The surface we are looking at is mostly beta strand, a patch where isoleucines and valines lie among charged side chains and exposed backbone. It belongs to a CheW-like domain-containing protein from Roseobacteraceae, and the binder covering it is a nanobody.

Here is the target: MHDTQTESRTANRVEIVCFTVEDQDFSIEISHVLEIRGWTSTTTLPHAPDFVVGMMNLRGTVLPVVDLSLRLGFGKTEPGKRHVIIIAQIDHKIIGFLVDAVSDIITVDEAEMQATPDVSSSRTQAFIRGVHSLDDKLVRAIDVREVLPREAPLSA

And here is our starting nanobody: QVQLQESGGGLVQTGGSLRLSCKASGRNVKYFSLAWSRQAPGKQREFVASIYYKNRITYYSGSVKGRFTVSRDNAKETVYLQMNDLKPEDSAVYYCAASFMFVNDDDEDRPDYWGRGTQVTVSS

Co-folded model of the target and the binder:
Amino acid sequence: MHDTQTESRTANRVEIVCFTVEDQDFSIEISHVLEIRGWTSTTTLPHAPDFVVGMMNLRGTVLPVVDLSLRLGFGKTEPGKRHVIIIAQIDHKIIGFLVDAVSDIITVDEAEMQATPDVSSSRTQAFIRGVHSLDDKLVRAIDVREVLPREAPLSA
Amino acid sequence: QVQLQESGGGLVQTGGSLRLSCKASGRNVKYFSLAWSRQAPGKQREFVASIYYKNRITYYSGSVKGRFTVSRDNAKETVYLQMNDLKPEDSAVYYCAASFMFVNDDDEDRPDYWGRGTQVTVSS
Repeated sequence: MHDTQTESRTANRVEIVCFTVEDQDFSIEISHVLEIRGWTSTTTLPHAPDFVVGMMNLRGTVLPVVDLSLRLGFGKTEPGKRHVIIIAQIDHKIIGFLVDAVSDIITVDEAEMQATPDVSSSRTQAFIRGVHSLDDKLVRAIDVREVLPREAPLSA
Repeated sequence: QVQLQESGGGLVQTGGSLRLSCKASGRNVKYFSLAWSRQAPGKQREFVASIYYKNRITYYSGSVKGRFTVSRDNAKETVYLQMNDLKPEDSAVYYCAASFMFVNDDDEDRPDYWGRGTQVTVSS
């Protein structure tokens, strides 16, 4: 007798982009990534959250750029020519993430992703959906939905 | 880790054509931007052309636009540079490059991996 709900799971492998922020390792699934490019200047937005650097124009598409360091609670980035913007699409939104560098594109098994270690004080943990254990380092998988600018309540 | 090996360089007369190939091997190289740069003796290395894997976006330096065509075959892990209407100014060592980032003619967009180059010489 065999379970009719059994699915063939020949591979649960996904490709991830590994990147750094303040010397710490993070990842985002490449399925969200439209483009990875070097820093370019932005147009400042009045009244945007402080972690929004500004708007950039990518071949006619205007999109916000998020300082991921500031968003994660590490502090504001001073953007320079060596910094990187990861342009991602989450649902219908296109957004740029300003990061320090991209280090690799690798294949991981999502079934082997570990839970985030229990840390009592890290605001960063709210933006992490799990951890990939890779050789001698841990890579924290970004929860792309949690890092987005949220709809602000009417409170001004 | 990505390894790049160029081939197809040689001697060609002005107005001629040449096709360069670059085998790009490594894990997940299909997700990389692949590019061509060149360096003439006594000059800085300069960007020539690039091709991004997603949406097949291409970019060309002004000096080669309209004469050169970059293409890639992910199944063969190879990027090509078709060079038409060659001029003596095109004589250089041509390098294949790979980057996590989209590569353009801004020299601050430095590729992560480089080949050893192939010589192109255009005679008058």

The structures come from modelling and every effect on binding is predicted from them, so nothing here is measured. Residues are numbered sequentially along each chain, not by an antibody scheme. Each candidate is made from the best design so far, which I call the baseline.

We begin with Y53W, in CDR2, and the predicted verdict is much improved binding. The tyrosine only grazes target I30, whereas tryptophan rests against both I30 and I105, so the larger ring probably covers this greasy patch better. The pose shifts too: binder K30 gains a salt bridge to target E15, while binder F100 leaves target V102 and S103. Y53W enters the baseline.

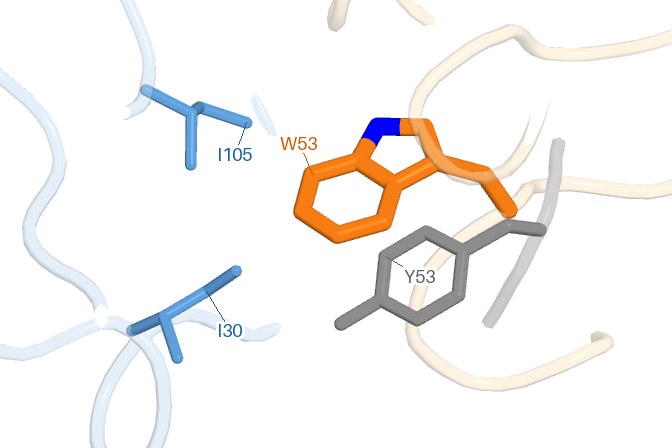
Y53W beside target I30 and I105, with the old side chain in gray, the new one in orange and target residues in blue. Throughout, dashed lines are the polar contacts of just the one model drawn; the text counts only contacts that most of the models share.

Next come Y52F in CDR2 and F100L and V103S in CDR3. In silico, affinity falls far below the baseline. Without its hydroxyl, binder position 52 loses a hydrogen bond to the backbone of target I36. Position 100 trades target D104 for I105, and position 103 gives up both its backbone pairing with target I36 and its packing on R37. Loosening that strand may be costly, but we cannot divide the blame.

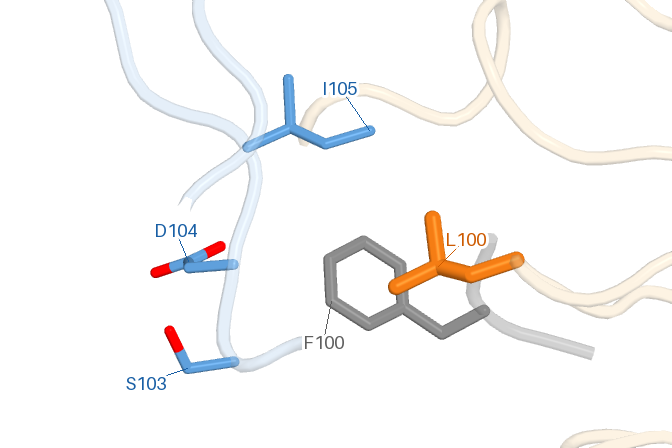
F100L with target S103, D104 and I105.

Now take Y31R, in CDR1. The computed consequence is weaker binding. Arginine turns a hydrogen bond with target E15 into a salt bridge and still lies against I30 and I105, which sounds attractive. But the pose moves, and the losses include binder K30's own bridge to E15, so the new charge pair may simply replace an existing one. We keep the baseline.

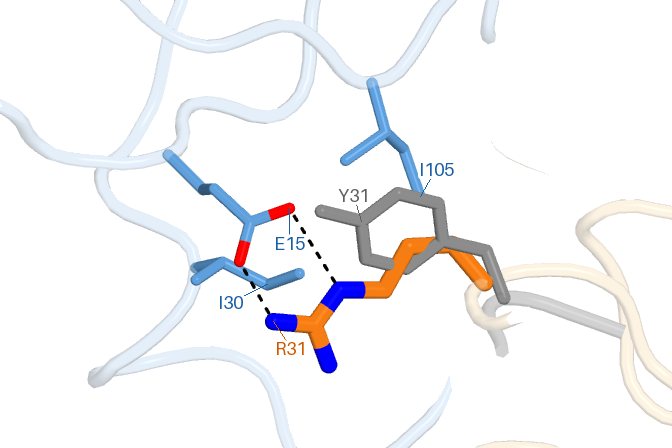
Y31R with target E15, I30 and I105.

Pairing Y31H with M101V, in CDR3, makes the modelled binder stickier. Histidine keeps the hydrogen bond to target E15 and the packing on I105. The compact, branched valine stays on target I36 but meets R37 and V84, where methionine reaches V102, D104 and I105. In the shifted pose, binder N28 regains a hydrogen bond to the backbone of target I105. Neither mutation is tested alone, and both are carried forward.

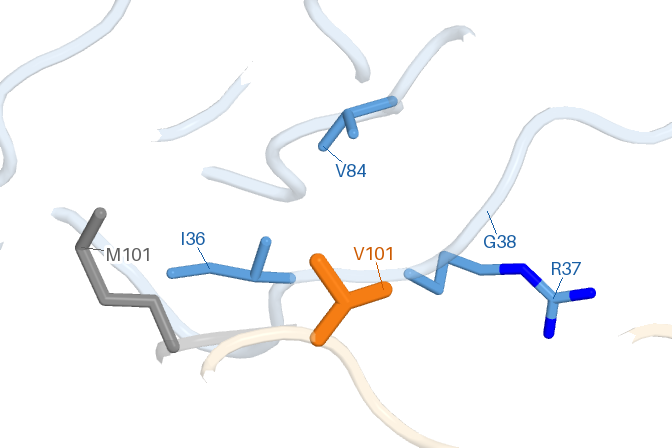
M101V with target I36, R37, G38 and V84, the old binder laid onto the new pose.

If we introduce F100M, the prediction is essentially no change. Phenylalanine lies along the target strand from V102 to I105, and methionine covers most of that stretch, missing S103. A long, flexible hydrophobic side chain can apparently stand in for the ring. With nothing gained, the binder keeps F100.

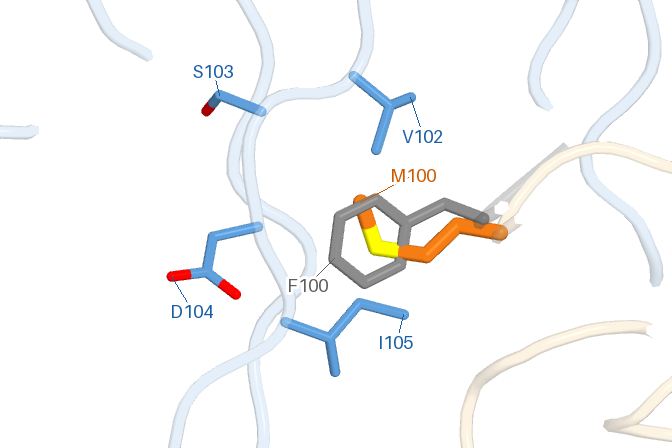
F100M along target V102, S103, D104 and I105.

The candidate bearing R27A, F102Y and R110K is expected to stick far worse than the baseline. In CDR1, alanine removes the salt bridge to target D104. In CDR3, lysine only brushes target K81, where arginine's broad guanidinium group offers hydrogen bonds to the backbone of K81 and H83. Tyrosine keeps phenylalanine's contacts, so the lost arginines are the likelier causes.

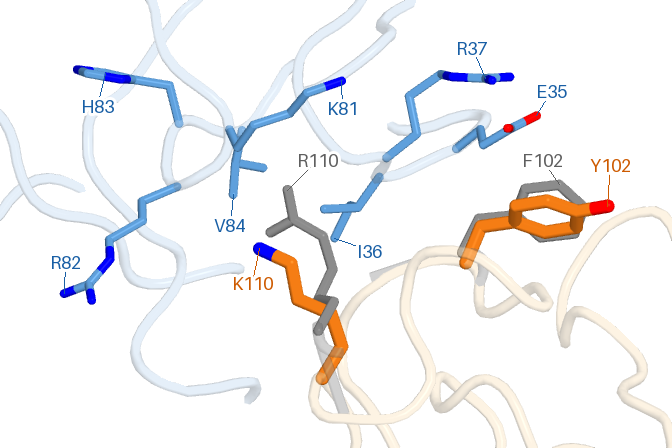
F102Y and R110K with target E35 to R37 and K81 to V84.

For H31L, Y52N and W53L together, the computed verdict is much worse binding. Leucine at binder position 31 touches target I30 and I105 but cannot hydrogen bond to E15. Asparagine hardly reaches target L34 and E35 and loses the tyrosine's bond to I36, while leucine at 53 finds no lasting contact. The smaller CDR2 side chains seem unable to span the gap.

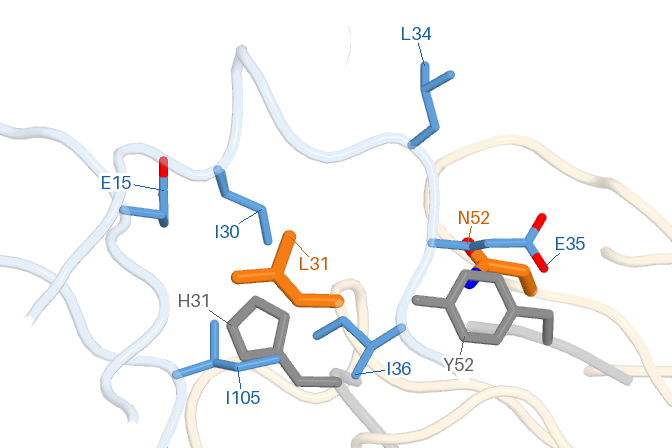
H31L and Y52N with target E15, I30, L34, E35, I36 and I105.

With D107G, in CDR3, predicted affinity drops far below the baseline. The aspartate only skims target G38, and glycine has no stable partner, so the contacts do not explain this. Glycine might make the loop too flexible, but that is conjecture.

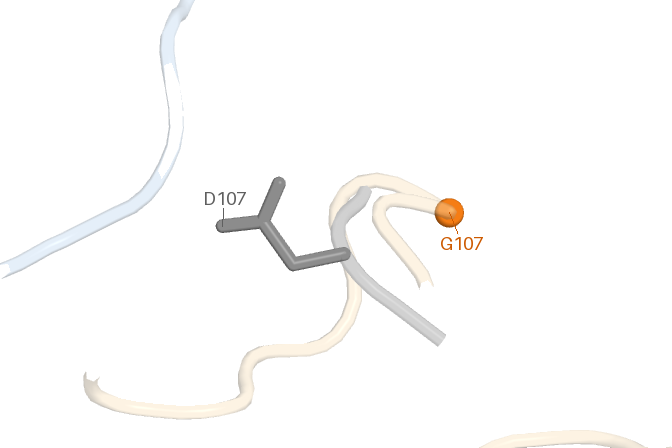
D107G, the old binder laid onto the new pose, with no target residue near enough to draw.

Combine H31R, F100T and F102L, and the modelled consequence is greatly weakened binding. The pose shifts, and arginine again bridges to target E15 as binder K30 lets go. Leucine preserves the backbone bond to target I36, trading R37 for E35. Threonine, though, touches only target I105 out of the whole stretch that phenylalanine covers, which is a plausible source of the loss.

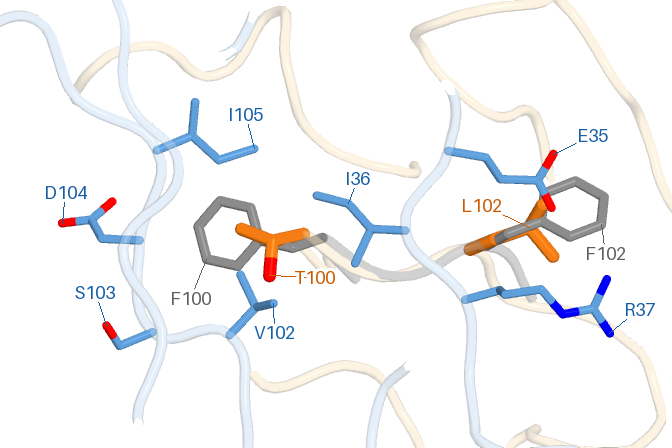
F100T and F102L with target E35 to R37 and V102 to I105.

W53T with F102D leaves the binder far less sticky in the prediction. Threonine loses the tryptophan's hold on target I30 and I105. Aspartate keeps the backbone bond to target I36 but puts a negative charge beside E35. Lost packing and charge repulsion could both contribute.

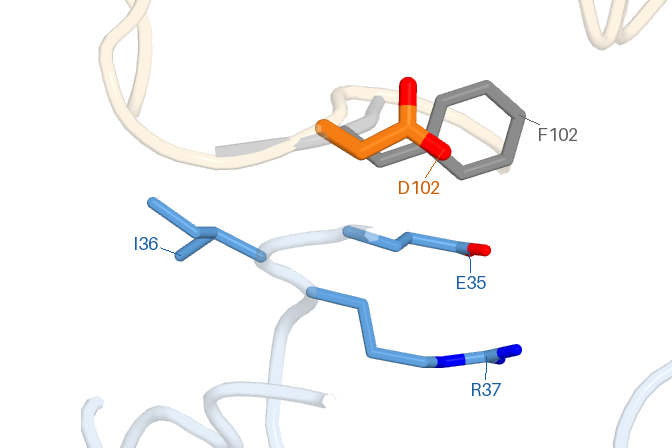
F102D with target E35, I36 and R37.

If we make Y52N, F100V and R110Q, the expected result is severe impairment. The model cannot place this candidate reliably, so we know only what is at stake. In the baseline, these positions hold target E35 and I36, the strand from V102 to I105, and the backbone of K81 and H83, respectively. Each replacement is shorter and may fall out of reach.

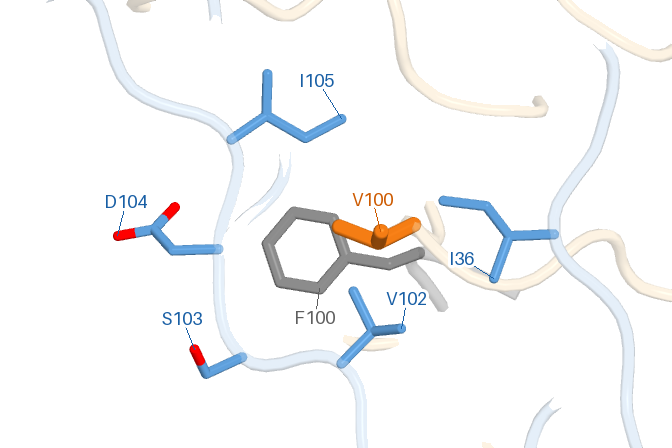
F100V with target I36 and V102 to I105.

The binder bearing K54M, in CDR2, is predicted to stick worse than the baseline. Lysine lies against target V33 and L34 and hydrogen bonds to the V33 backbone. Methionine finds packing on target I30 and V33, but the hydrogen bond is gone, suggesting that a polar tip is useful here.

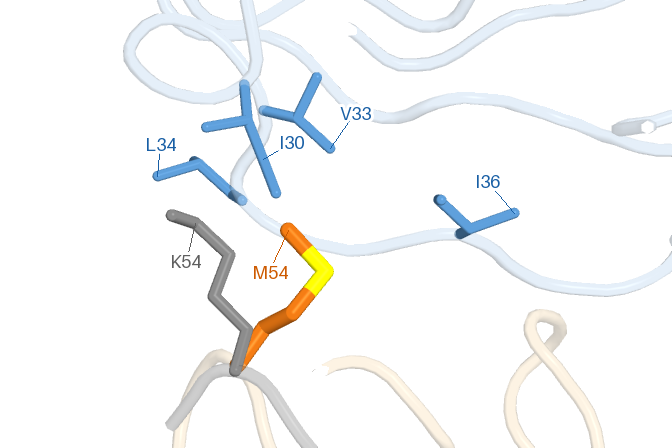
K54M with target I30, V33, L34 and I36.

For N28W, H31L and D107T, the modelled verdict is far worse binding. No trustworthy pose emerges, so the new contacts are unknown. The mutations remove an asparagine that hydrogen bonds to target D104 and I105 and a histidine that bonds to E15. They also replace binder D107, which has already proved sensitive.

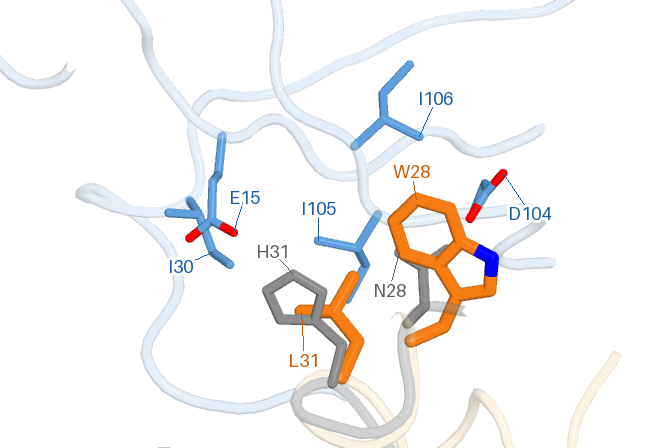
N28W and H31L with target E15, I30 and D104 to I106, the variant laid onto the earlier design's pose.

Now consider N28H alone. In silico, affinity declines steeply from the baseline. Histidine keeps the hydrogen bond to the backbone of target I105 but loses the one to D104, and binder R27 loses its salt bridge to D104 as well. The bulkier ring may disturb the polar network around that aspartate.

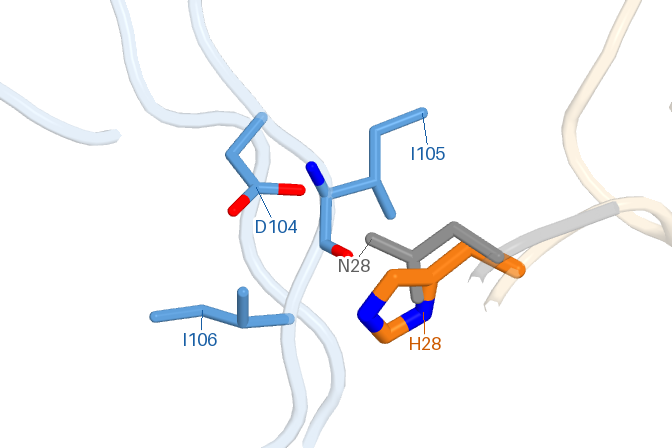
N28H with target D104, I105 and I106.

Put H31R, Y52F and F102S together, and the predicted consequence is stronger binding. Arginine bridges to target E15, again as binder K30 releases it, and lies on target I30 and I105. Phenylalanine stays on target E35 and exchanges the hydrogen bond to I36 for packing. Serine keeps the backbone pairing with I36 and adds a hydrogen bond to E35, a good match for a small hydroxyl. Nearby, binder N55 gains a bond to the backbone of target L34, and binder I57 settles against target E35. Arginine at 31 and phenylalanine at 52 both appear in losing candidates, so it is tempting to credit the serine, but nothing isolates it. All three mutations are kept.

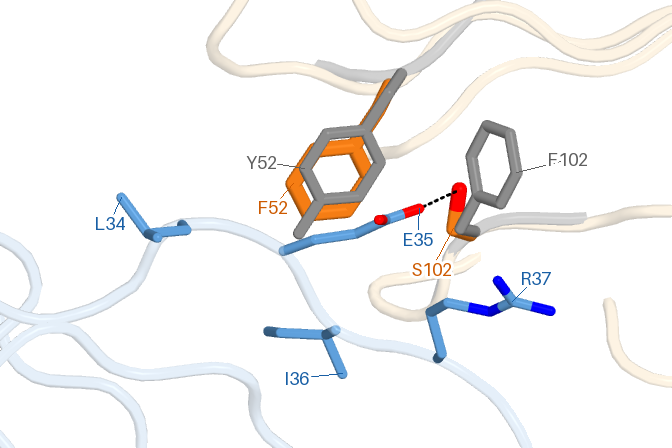
F102S and Y52F with target L34, E35, I36 and R37.

That gives us the best design overall: QVQLQESGGGLVQTGGSLRLSCKASGRNVKRFSLAWSRQAPGKQREFVASIFWKNRITYYSGSVKGRFTVSRDNAKETVYLQMNDLKPEDSAVYYCAASFVSVNDDDEDRPDYWGRGTQVTVSS

Relative to the start, it carries Y31R, Y52F, Y53W, M101V and F102S. Its interface is modelled with confidence, and it is predicted to bind far better.

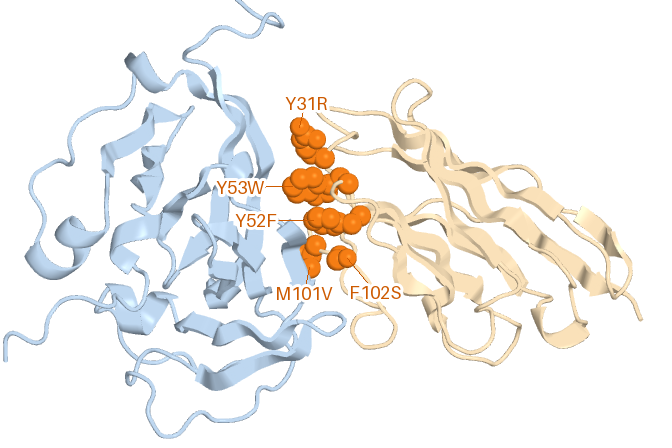
The whole final complex, with the target in pale blue, the binder in pale orange and side chains that differ from the start as orange spheres.

So what does this target want from a binder? The predictions favor broad hydrophobic cover: tryptophan at binder position 53 over target I30 and I105, and phenylalanine or methionine at 100 along target V102 to I105. In combination with other mutations, they favor valine at binder position 101, an aromatic ring at 52, and serine at 102, whose backbone pairs with target I36.

Around that core, they favor specific polar partners: binder R27 and N28 for target D104 and I105, and binder K54 and R110 for exposed target backbone. Binder position 31 seems to call for a hydrogen bond donor facing target E15, though arginine comes out ahead only in one combination. The predictions argue against shrinking the rings at binder positions 52, 53 and 100, enlarging N28, putting glycine at 107, or placing an acid next to target E35. And whenever you gain a salt bridge, check what the rest of the interface gives up.